Q: What are the target and the starting design?

A: The target is a WYL domain-containing protein from the Parcubacteria group: MNNEQILIEAIDNRRLVNFSYENQPIRRAAPHAIYISTAGNKNLDAYQFDGYSQSGNLPDWRNFLLDKIQSLEISTENFEIARGYKSHSPKYNRSIHKI

The starting design is a 91-residue minibinder: MEKVIELIEKKPSEIPGRTSDRLTDLVFAYQAASRRGDTAAARRYERQAMRILRRFQRRNRRRIRRQLRAARRAGLGPGSPEVQRLEAALQ

The predicted pose of the binder on its target:
């Protein structure tokens, strides 16, 4: 399965995911929305709980390019919709799949 | 407004979620005001977004400089991957 299909499953079942981004150490996050950005790229908005972060400001929202996500695995852990998720935001006008 | 859009589209941006949300709202408000021809409103939204952007950039540079000082105090040299990453982030 490709990243998009795995993330759709994780979103539907409210499962956390583990993944590497751009060969960096593993991140653990709650995927909420897959969408086409203004720039035309497939993005994931996820609430990251721990793992690698340049800023170290976790937990917090992060956005990722789908094609840079590596070693993506669905966790057995579930999540509740994270605080601050704005499902009606215009940035999701071209959603592929979202909560 | 172009600089604001570049910042919120950078991946992964590492911008705090609340800051990213505020900038996103201002970008869309700016675009809506521009479409209706309300140049005064568009300028106000742009000024608000630029103030937030400049504040974030200042705080971010301060954080990076602290991390760089800490790495150098711990003995990491200019060839280390961490020091190189931090120096690049200041540019």
């Amino acid at each position: 399965m490709n990243n998009e299909q795995i993330l759709i499953e994780a979103i539907d079942n409210r499962r956390l995911v583990n993944f590497s981004y751009e060969n960096q150490p593993i991140r653990r996050a709650a995927p909420h929305a897959i969408y086409i950005s203004t720039a035309g790229n497939k993005n994931l908005d996820a609430y990251q709980f721990d793992g690698y972060s340049q800023s170290g400001n976790l937990p917090d929202w992060r956005n990722f390019l789908l094609d840079k996500i590596q070693s993506l695995e669905i966790s057995t852990e579930n999540f509740e919709i994270a605080r601050g998720y704005k499902s009606h935001s215009p940035k999701y006008n071209r959603s592929i799949h979202k909560i | 407004m172009e600089k604001v859009i570049e910042l919120i589209e950078k991946k992964p941006s590492e911008i705090p979620g609340r800051t990213s949300d505020r900038l996103t709202d201002l970008v869309f408000a700016y675009q809506a005001a521009s479409r209706r021809g309300d140049t005064a409103a568009a300028r106000r939204y742009e000024r608000q977004a630029m103030r937030i952007l400049r504040r974030f950039q200042r705080r971010n540079r301060r954080r990076i400089r602290r991390q760089l000082r800490a790495a150098r105090r711990a003995g990491l040299g200019p060839g280390s991957p961490e020091v190189q990453r931090l120096e690049a982030a200041l540019q």

All structures and outcomes here are computed predictions judged at the interface, not measurements.

Q: How does the binder sit?

A: In the loop after helix 1, its P12 rests on target F64, while its E14 forms salt bridges with target R27 and R62 and hydrogen bonds to the S53–S55 loop. Helix 2 lies against target D60, K86, P90 and K91, and helix 3 touches target S55.

Q: What does P12W+E14R+F28N do?

A: It scores far below the starting design, our parent, and yields no reliable pose. E14R puts a positive charge where target arginines paired with an acid, a plausible clash, but the other edits also alter contact residues and may share the blame.

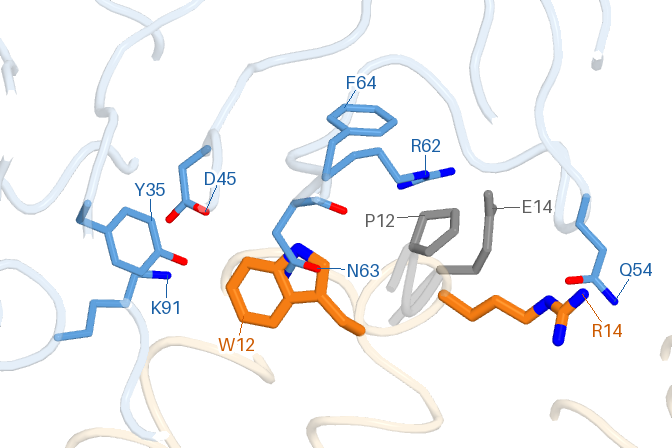
P12W and E14R overlaid on the parent's pose near target F64 and R62, with old side chains gray, new ones orange and target residues blue. These views use one predicted model apiece and draw its polar contacts as dashes; the description keeps to bonds found in a majority of the models.

Q: And E14G+R85K+A89L?

A: This mutant underperforms in silico, with no dependable placement. Glycine removes E14's salt bridges, whereas binder positions 85 and 89 in helix 4 only graze target Y52 and Q54. The effects cannot be separated.

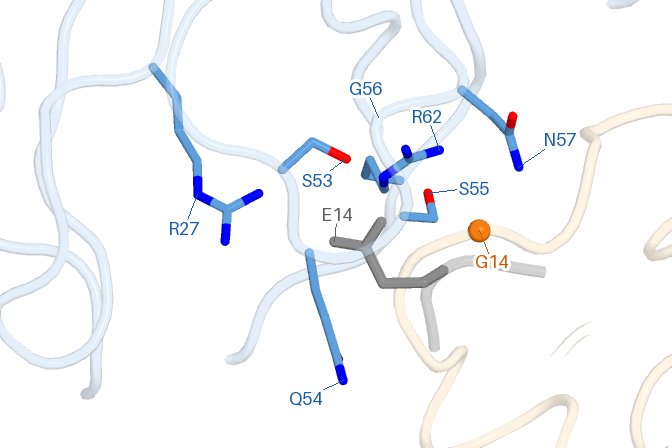
E14G overlaid on the parent's pose, near target R27, S55 and R62.

Q: What about I15L+G17I+D21S?

A: It is expected to hurt badly, and its pose is uncertain. In the parent, G17's backbone bonds to target D60 and D21 leans on target K86. A branched isoleucine might crowd that approach, though no edit is isolated.

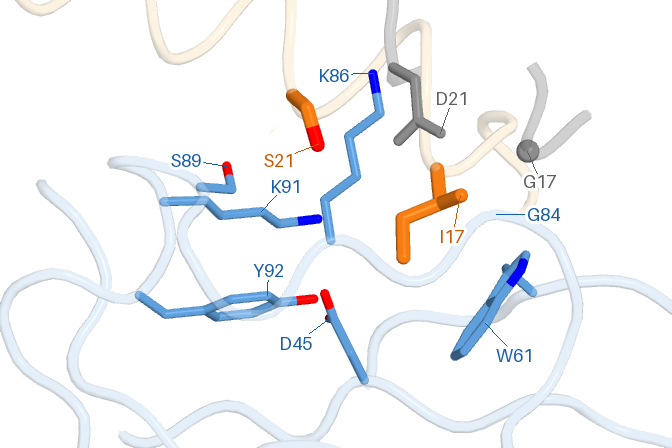
G17I and D21S near target W61, K86 and K91.

Q: How does K10P+D25N+R63V fare?

A: It scores below the parent, without a trustworthy pose. Of these binder residues, only R63 makes steady contact, with target S55. Proline might also distort helix 1.

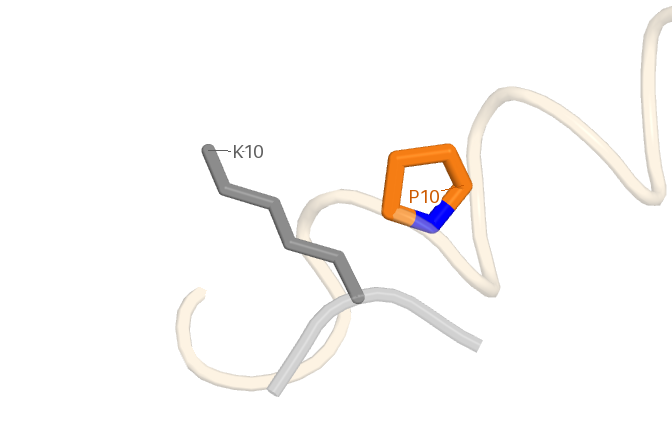
K10P overlaid on the parent's pose, with no target residue close enough to draw.

Q: What about E9K alone, in helix 1?

A: The charge reversal is expected to hurt, and the binder's position becomes unclear. E9 only brushes target S37, T38, A39 and N43, so its contacts explain little.

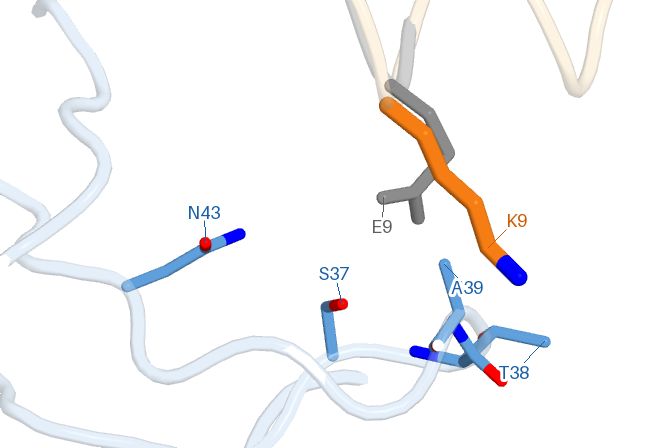
E9K overlaid on the parent's pose, near target S37, T38, A39 and N43.

Q: And E9Q?

A: It also underperforms, again without a settled pose. Glutamine keeps roughly the same shape, suggesting that the carboxylate matters here.

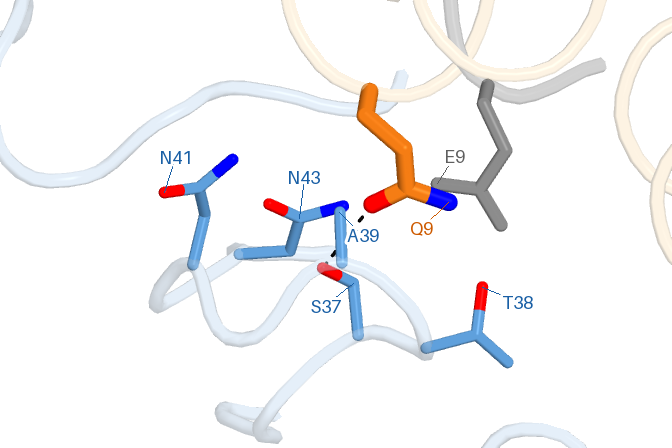
E9Q near target S37, N41 and N43.

Q: What does E14V do?

A: Valine scores below the parent and gives no reliable pose. It cannot reproduce glutamate's salt bridges or side-chain hydrogen bonds.

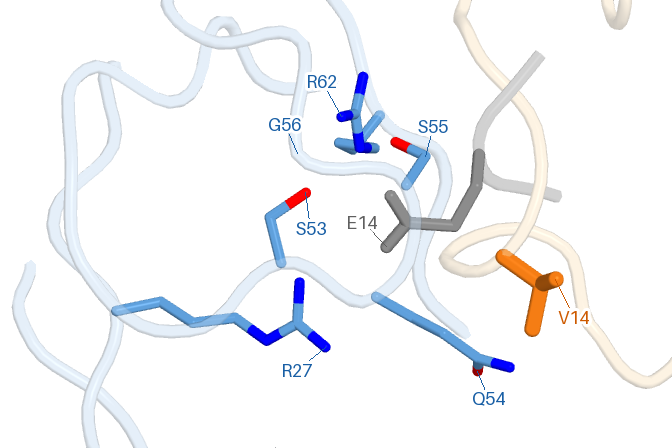
E14V near target R27, S55 and R62.

Q: And E14A?

A: It scores about level with the parent, which stays. The pose shifts, with A14 nestling against target Y21, R62 and F64. Binder I5 meets target A39, I15 pairs backbones with target N63, and Q67 bonds to target Y52. These contacts may offset the lost polar network, an alternative that valine does not appear to find.

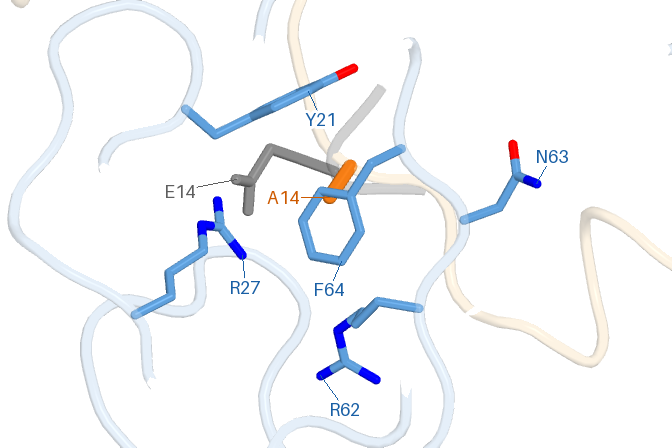
E14A near target Y21, R62 and F64, with the old binder overlaid on the new pose.

Q: What happens with S20R+L53K+R85W?

A: It outperforms the parent by a wide margin in silico and takes its place. Where S20 had no steady contact, R20 bonds to target Y35 and lies against N63. Where R85 grazed target Y52, W85 covers N23, Q24, P25 and Y52, a patch that plausibly suits a broad ring. Binder K53 makes no lasting contact. R20 and W85 are the likelier contributors, but neither is tested alone.

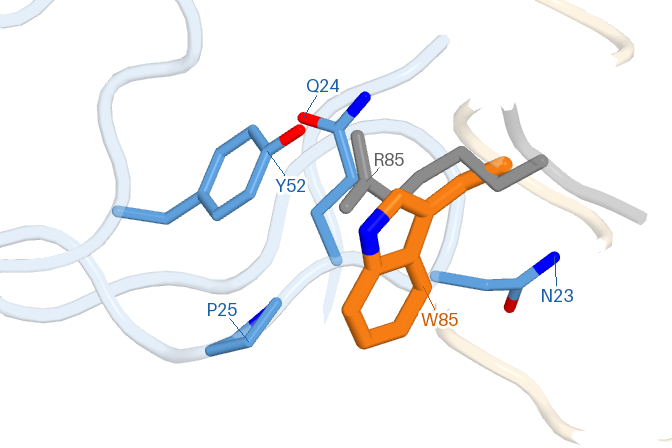
R85W near target N23, Q24, P25 and Y52, with the old binder overlaid on the new pose.

Q: On that parent, what does P12S+F28L+A89L do?

A: It is expected to hurt. S12 gains hydrogen bonds to target N63 but gives up proline's contact with L65, and L89 reaches target Q54. However, L28 loses phenylalanine's packing on target P90 and K91, and binder E9 and G17 lose bonds to target S37 and D60. The losses may outweigh the gains.

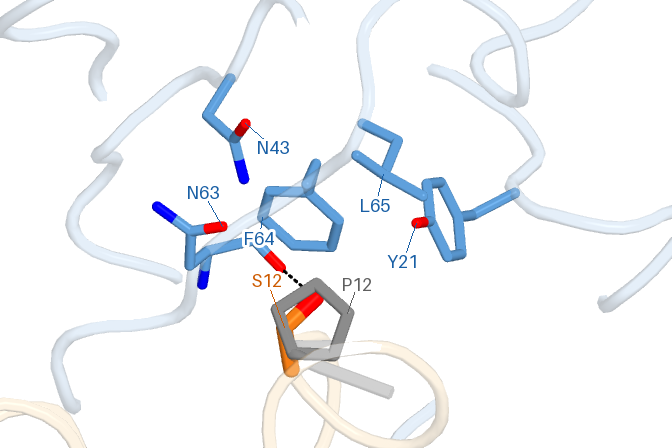
P12S near target N63, F64 and L65.

Q: How about P16A, in the binder's loop?

A: It scores far below the parent, with no dependable pose. P16 only skims target D60, W61 and R62, so direct contacts do not explain the drop.

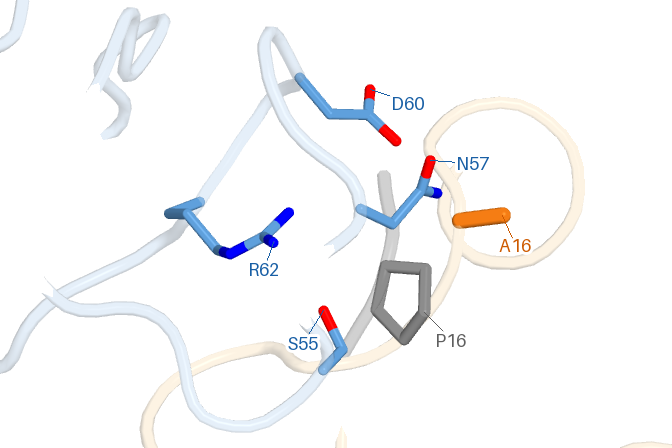
P16A near target N57, D60 and R62.

Q: And E9D?

A: Aspartate underperforms sharply in silico. In this parent, E9 bonds to target S37 and the backbone of T38 and A39. D9 keeps the backbone bonds but trades the S37 bond for one to T38, while binder P12, G17 and I64 lose contacts with target L65, W61 and Q54. The shorter acid may pull the binder out of position.

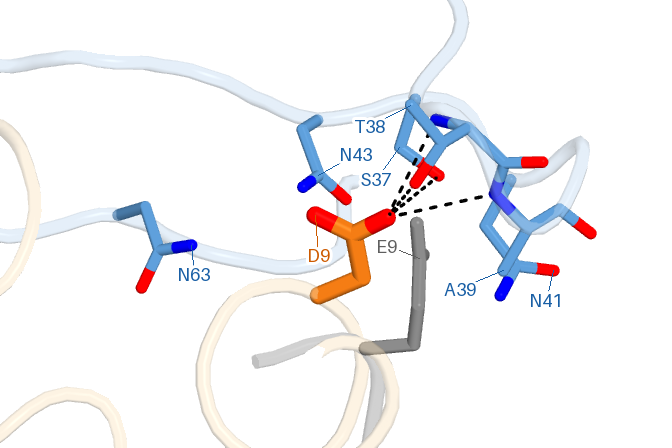
E9D near target S37, T38 and A39.

Q: What does Q67K do in helix 3?

A: It is expected to help, and becomes the parent. Q67 bonds to the backbone of target Q54, whereas K67 reaches that of S53 too, as suits a long, positive donor facing carbonyls. Binder E14 gains bonds to target S53 and S55, although T24 leaves target K91.

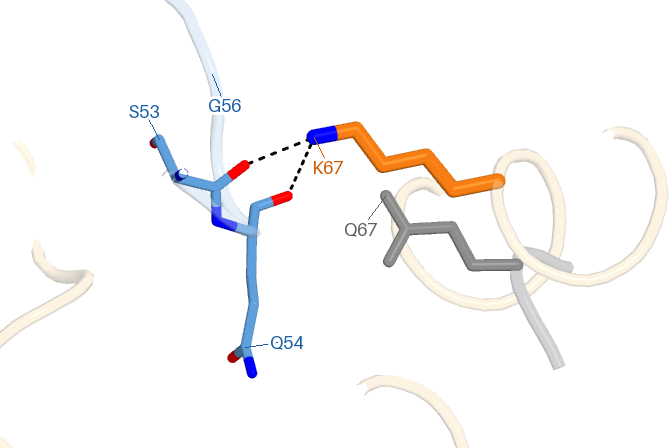
Q67K near target S53, Q54 and G56.

Q: What about E9D on this parent?

A: Again it scores far below. The bond to target S37 and packing on A39 give way to a bond with T38. Binder T24 regains target K91, but I64 loses target Q54. Charge alone seems insufficient without glutamate's reach.

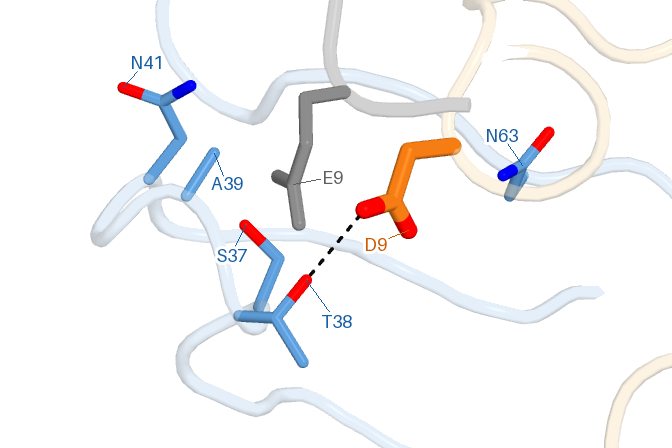
E9D near target S37, T38 and N41.

Q: And K10F?

A: It is expected to hurt considerably. K10 barely meets target L65 and K68, while F10 settles on A39 and N41. That packing may displace the binder, since its P12, R20 and I64 lose contacts with target L65, Y35 and Q54.

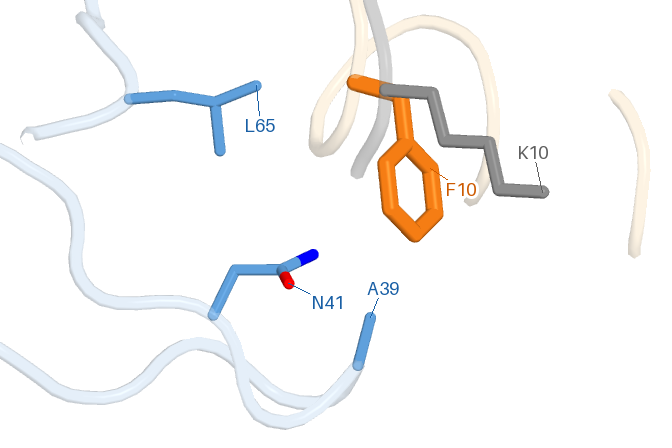
K10F near target A39, N41 and L65.

Q: How does E14G do by itself?

A: It scores far below the parent, and no clear pose emerges. Glycine removes the side chain that pairs with target R27 and bonds to S53 and S55. It also lacks the methyl group with which alanine found another fit in the starting design.

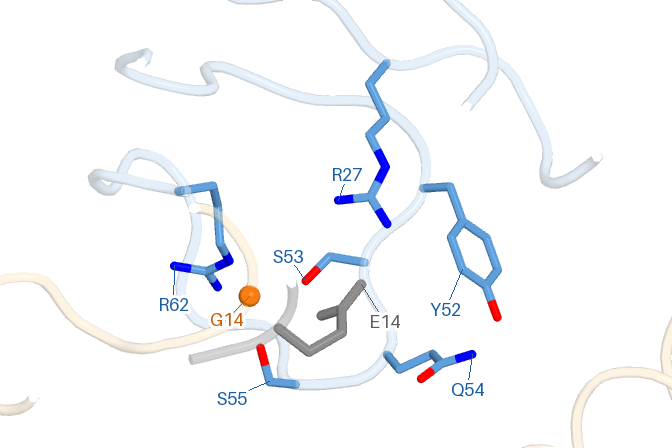
E14G overlaid on the parent's pose, near target R27, S53 and S55.

Q: What about P12G?

A: It strongly outperforms in silico and becomes the parent. P12 rests on target N63 and L65, whereas G12 forms a backbone-to-backbone hydrogen bond with N63. Binder I8 also bonds to N63, and I5 packs against target T38 and A39, though E9, G17 and R20 lose contacts with target A39, W61 and Y35. Removing the ring frees a backbone NH and may permit a closer approach. Serine made a backbone bond too, but its accompanying edits obscure the comparison.

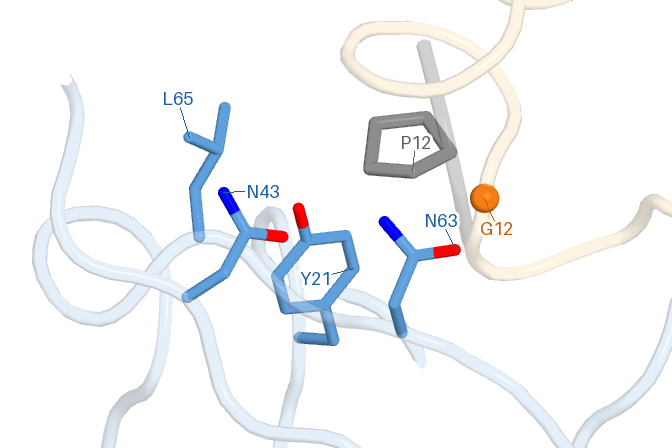
P12G near target N43, N63 and L65.

Q: And P16R?

A: It scores about the same, so the parent stays. Where proline skimmed target D60 and R62, arginine bonds to N57 and lies against it. Binder E14 adds a salt bridge to target R62, yet no net benefit is predicted. Given the earlier P16A result, position 16 may need more than a small side chain, but not necessarily proline.

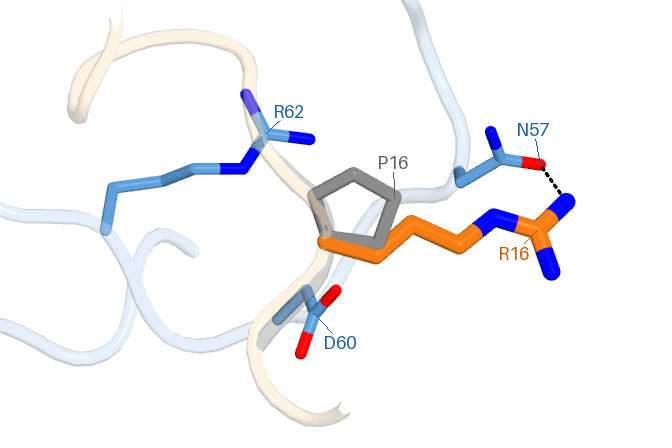
P16R near target N57, D60 and R62.

Q: Which design is best overall?

A: The one carrying P12G+S20R+L53K+Q67K+R85W, which scores far above the start and has a confidently predicted interface: MEKVIELIEKKGSEIPGRTRDRLTDLVFAYQAASRRGDTAAARRYERQAMRIKRRFQRRNRRRIRRKLRAARRAGLGPGSPEVQWLEAALQ

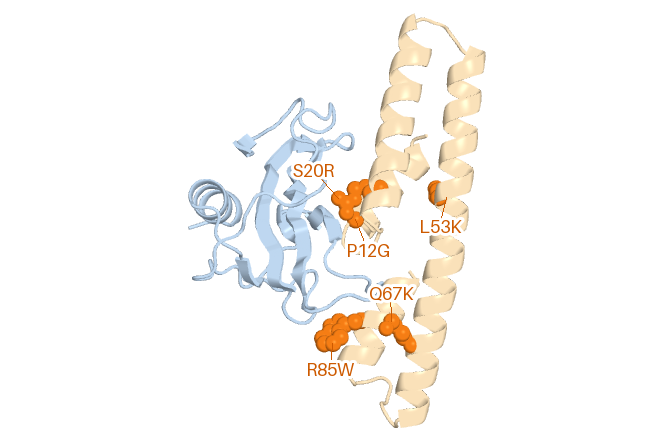
The final complex, with the target pale blue, the binder pale orange and side chains that differ from the start as orange spheres.

Q: What does this target want from a binder?

A: The predictions favor a loop that lies close along target N63, with binder G12 and S13 bonding through their backbones. Glutamates flank it: E9 reaches target S37, N41 and N43, while E14 engages target R27 and the S53–S55 loop. Lysine suits binder position 67, beside target Q54.

Farther out, the favored design has R20 pairing with target D45, D21 with target K86, and aromatic rings at 28 and 85 covering target P90–K91 and N23–P25. These positions were only changed in combinations, so their individual value is less certain.

The predictions argue against shortening, neutralizing or reversing the acid at binder position 9, and against phenylalanine at 10, glycine or valine at 14, and alanine at 16. An added contact appears worthwhile only when the rest of the interface stays well seated.